Designing a minibinder for a HesB/YadR/YfhF family protein

The target is a HesB/YadR/YfhF family protein from Bacilli.

Target sequence: MKFSVSTEAAKWFIDEFDLEPDAHVRFLTKIYGGIPTVYPDYYLGMSVGEKGDAIFKVVVENIIFYIDNRDAWLLDEYNLNIELRKDEVEYIFTKSEDK

Starting binder sequence: SNEQLKLREDIINLIKLVREQVAIAEKMGPKARARYLDERLDKWNLKAEDKIAIIDKFEDMPGVDKEILEEHKDLIRELGAIMKAAFDHVQANQ

Every structure and binding outcome here comes from prediction, and none has been measured.

Problem: Is the binder worse than the starting design after L41A, in its second helix?

Solution: Yes, it is predicted to bind worse. Binder L41 rests against target Y32, and the alanine variant has no reliable bound pose. Shortening the side chain probably takes hydrophobic cover away from the ring. The starting design remains the incumbent, the best so far.

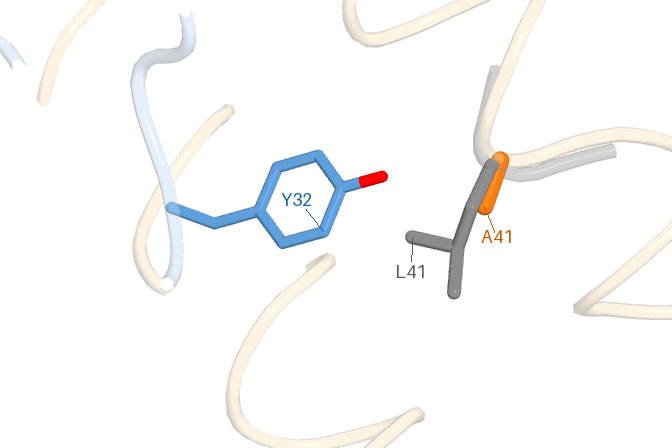
L41A laid onto the earlier design's pose, with the old side chain gray, the new one orange and target Y32 blue. The close-ups each come from a single predicted structure, whose polar contacts are dashed; the discussion ignores those that don't recur across predictions.

Problem: Is the E49Q variant, altered in helix 2, an improvement over the incumbent?

Solution: No, it is a predicted step backward. Binder E49 forms a salt bridge with target R26 and lies against target R70 and D71. With glutamine, the binder's placement becomes uncertain. Losing the bridge seems to outweigh any relief from repulsion by D71.

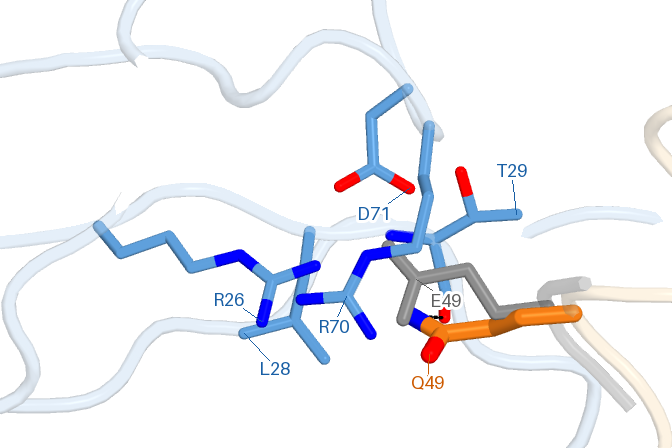
E49Q with target R26, L28, T29, R70 and D71.

Problem: After R77I, in helix 3, does the binder hold the target more or less avidly?

Solution: Less avidly, the prediction suggests. Binder R77 lies against target D41 and pairs with its charge. Isoleucine cannot make that salt bridge, which may be why no convincing complex emerges.

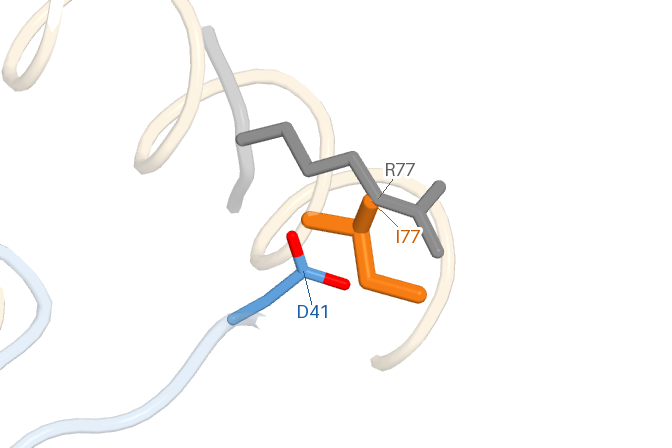
R77I with target D41.

Problem: Does N45F, in helix 2, cost anything in binding?

Solution: Yes, a great deal of predicted binding is lost. Binder N45 hydrogen-bonds to the target backbone at T29 and I31 and fits against K30 and Y32. The variant has no dependable pose, plausibly because phenylalanine adds bulk while offering nothing to those backbone groups.

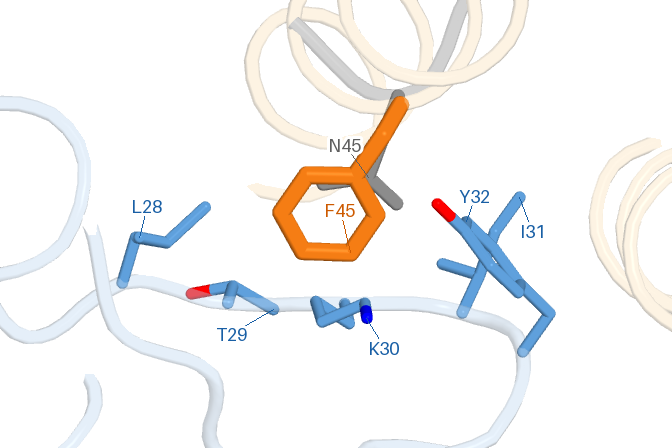
N45F laid onto the earlier pose, with target L28 through Y32.

Problem: Suppose M83K is introduced in helix 3. What happens to binding?

Solution: Predicted binding falls sharply. Binder M83 covers target I31 and Y32, whereas the lysine variant cannot be placed with confidence. Burying a charge against these largely nonpolar side chains is likely to be costly.

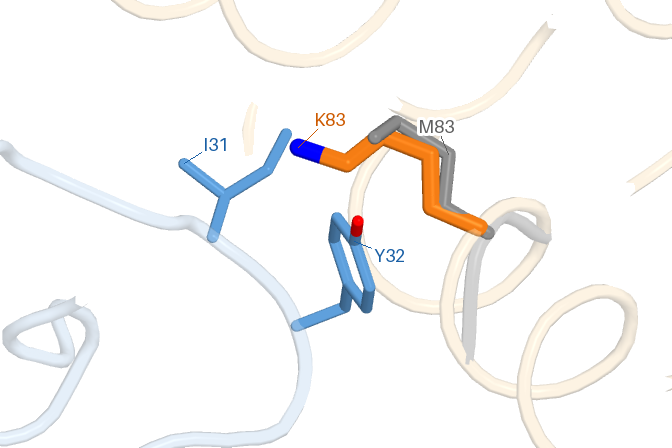
M83K laid onto the earlier pose, with target I31 and Y32.

Problem: Is the binder worse than the incumbent after L46F, in helix 2?

Solution: Yes, it is predicted to bind far worse. Binder L46 only grazes target R26 and R70, yet phenylalanine leaves the bound arrangement in doubt. The ring might crowd the arginines, but such light contacts do not explain so large a loss.

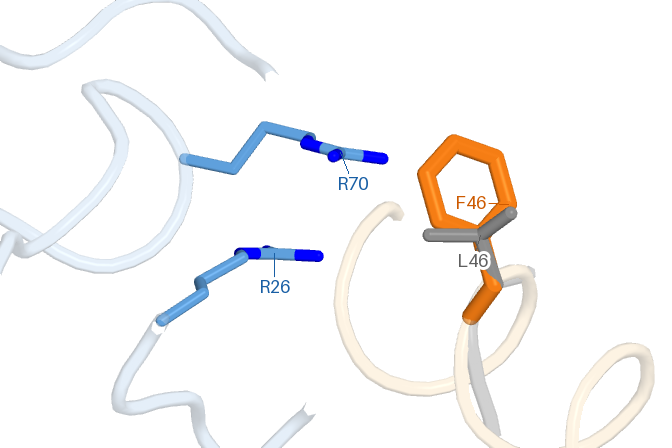
L46F laid onto the earlier pose, with target R26 and R70.

Problem: Does the I52L variant, altered in helix 2, improve on the incumbent?

Solution: No, its predicted binding is on par. Either side chain touches target I31, Y42 and W73, so this hydrophobic patch appears to accept both shapes. The incumbent keeps I52.

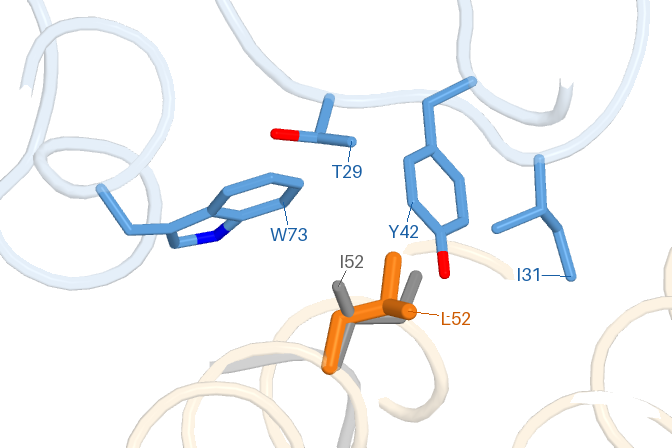
I52L with target T29, I31, Y42 and W73.

Problem: After N45Y, in helix 2, is binding more or less avid?

Solution: Much less avid, by prediction, and no trustworthy pose remains. Tyrosine has a hydroxyl, but at the far end of a large ring it probably cannot replace asparagine's bonds to the backbone of target T29 and I31. Both aromatic replacements thus point to a need for a compact polar group.

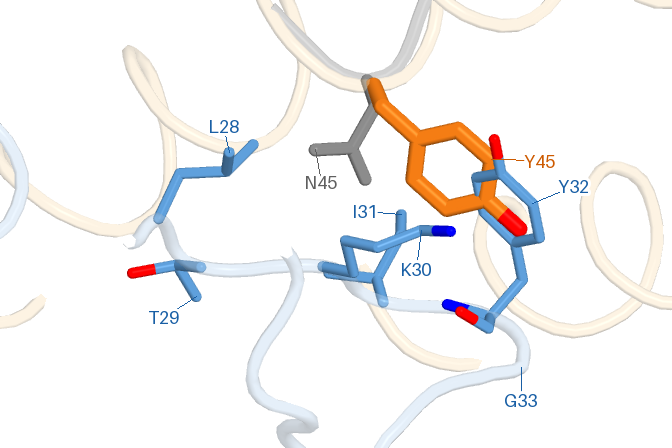
N45Y laid onto the earlier pose, with target L28 through G33.

Problem: Does A48S, in helix 2, carry a cost in binding?

Solution: Yes, the computed loss is large. Binder A48 sits against target I31, and with serine the docking is unresolved. The added hydroxyl may give up water in a snug, nonpolar spot without finding a partner.

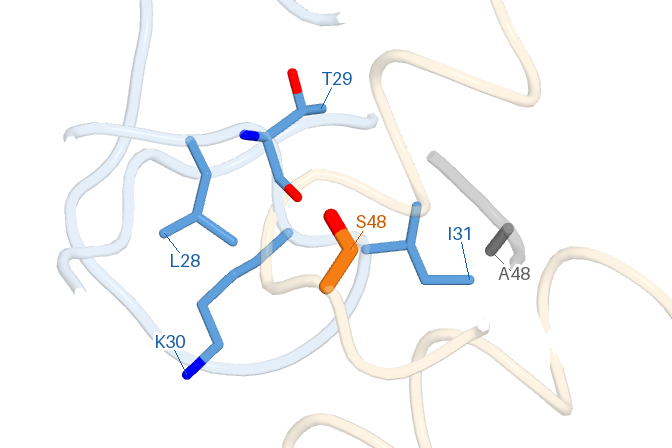
A48S laid onto the earlier pose, with target L28 through I31.

Problem: What happens to binding if K84Q is introduced in helix 3?

Solution: Predicted binding increases greatly. Binder K84 scarcely reaches target Y32 and G33, while glutamine settles against Y32 and hydrogen-bonds to the G33 backbone. The neutral amide seems to secure a loop that lysine only brushes. This variant becomes the incumbent.

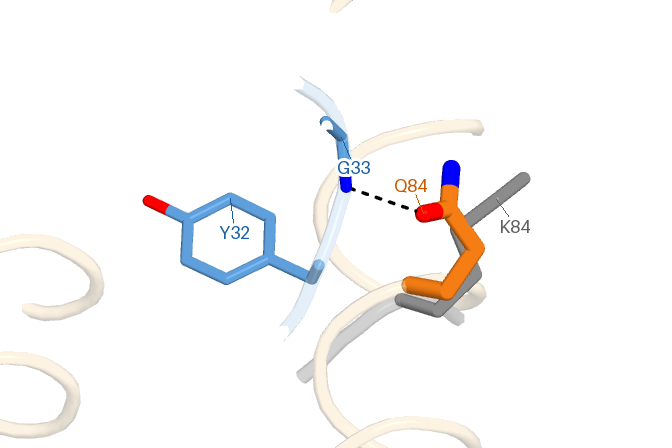
K84Q with target Y32 and G33.

Problem: Is the binder worse than the incumbent after L46D, in helix 2?

Solution: No, it is predicted to bind better. Where leucine skims target R26 and R70, binder D46 makes a salt bridge and a backbone hydrogen bond with R70. Binder A53 also comes into contact with R70, while binder E49 now lies near the like charge of target D68. The firmer hold on the arginine probably outweighs that repulsion. L46D is carried forward with K84Q.

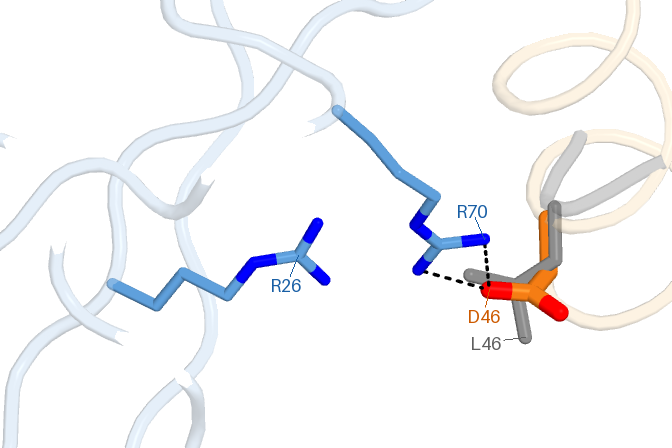
L46D with target R26 and R70.

Problem: Is the D56K variant, altered in helix 2, an improvement over the incumbent?

Solution: Yes, it is a predicted improvement. Binder D56 touches target W73 but puts a negative charge near target D76. Lysine removes that pairing and lays its longer chain against both target Y42 and W73. Less repulsion and wider packing may each contribute. D56K joins the incumbent.

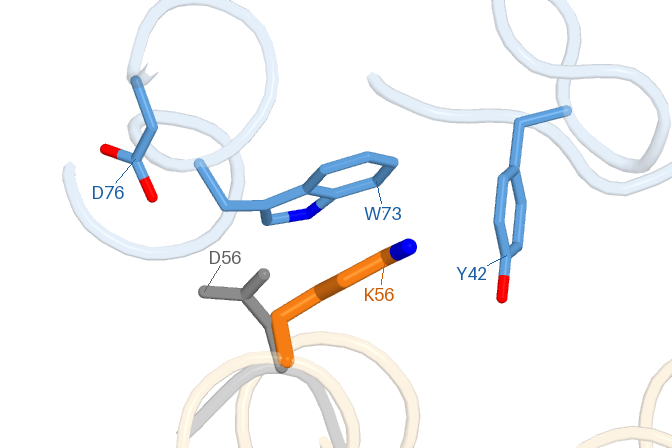
D56K with target Y42, W73 and D76.

Problem: After F87Y, in helix 3, does the binder bind more or less avidly?

Solution: Apparently neither, as modelled binding looks unchanged. Both rings lie against target Y32 and G33, and the hydroxyl adds no evident interaction. The incumbent keeps F87.

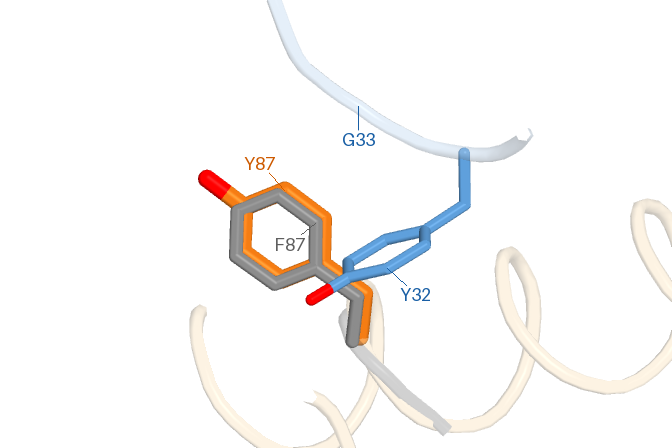
F87Y with target Y32 and G33.

Problem: Does K56M, in helix 2, cost any binding?

Solution: No, predicted binding holds. Methionine meets target Y42 and W73 just as lysine does. This suggests that the gain over aspartate comes from shedding the acid or covering the rings, with little need for a positive charge. The incumbent keeps K56.

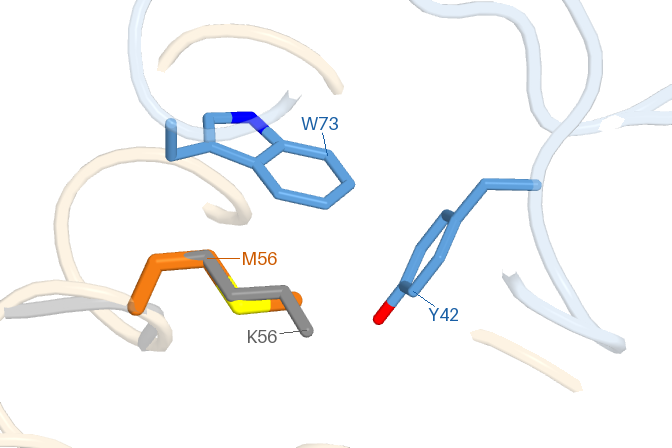
K56M with target Y42 and W73.

Problem: Suppose Q84E is introduced in helix 3. How does binding respond?

Solution: Computed binding stays about the same. Glutamate retains a hydrogen bond to the backbone of target G33 but loses the contact with target Y32. The backbone bond may therefore be the more important of the two. The incumbent keeps Q84.

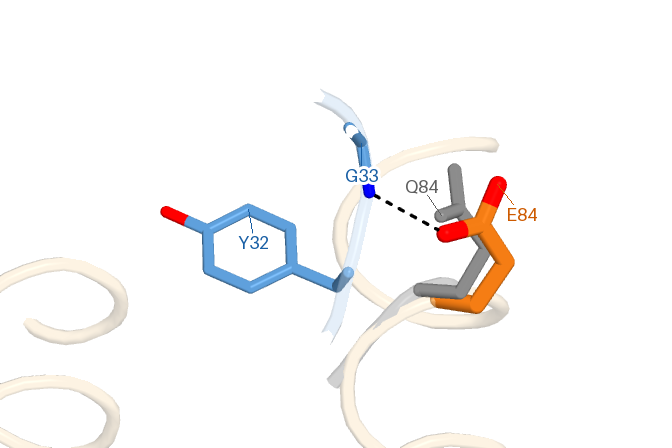
Q84E with target Y32 and G33.

Problem: Does A53D, in helix 2, leave the binder worse than the incumbent?

Solution: Yes, it is predicted to bind far worse. Alanine and aspartate both touch target R70, and no salt bridge appears, so the contacts do not explain the drop. One possibility is that another acid near binder D46, E49 and D50 concentrates too much negative charge. The incumbent keeps A53.

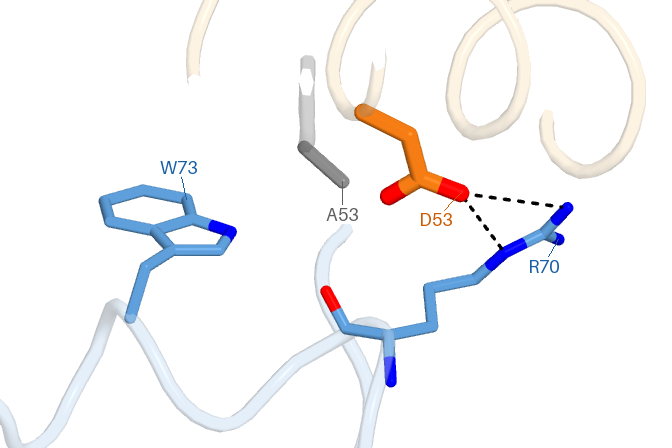
A53D with target R70 and W73.

The best design overall carries L46D, D56K and K84Q. It is predicted to bind far better than the start, and its interface is modelled with confidence.

Final binder sequence: SNEQLKLREDIINLIKLVREQVAIAEKMGPKARARYLDERLDKWNDKAEDKIAIIKKFEDMPGVDKEILEEHKDLIRELGAIMQAAFDHVQANQ

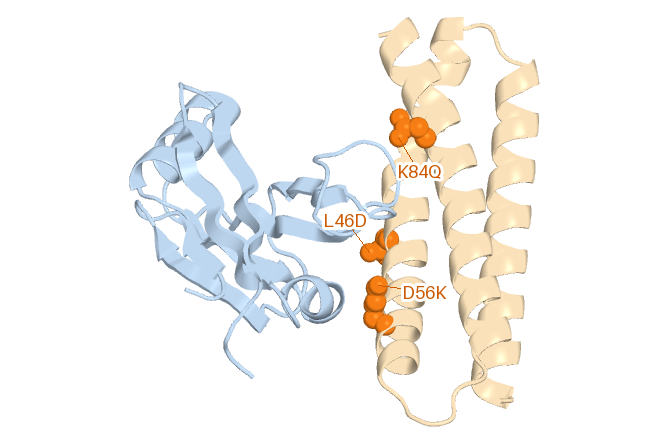
The whole final complex, with the target pale blue, the binder pale orange and the side chains that differ from the start as orange spheres.

Around the target's I31, Y32 and G33 loop, the predictions favor nonpolar cover combined with hydrogen bonds to the backbone. Binder L41, A48, L79, M83 and F87 supply the cover, with tyrosine equally acceptable at 87. Asparagine at 45 and glutamine or glutamate at 84 supply the bonds. Against target Y42 and W73, the preference is for isoleucine or leucine at binder position 52 and a long side chain, lysine or methionine, at 56.

The predictions also favor charges placed where they can pair: binder D46, E49 and D50 with target R70, E49 also with target R26, and binder R77 with target D41. On the binder, they argue against aromatic rings at 45, phenylalanine at 46, trimming L41, polar or charged replacements at 48 and 83, removing the charges at 49 and 77, and aspartate at 53 or 56.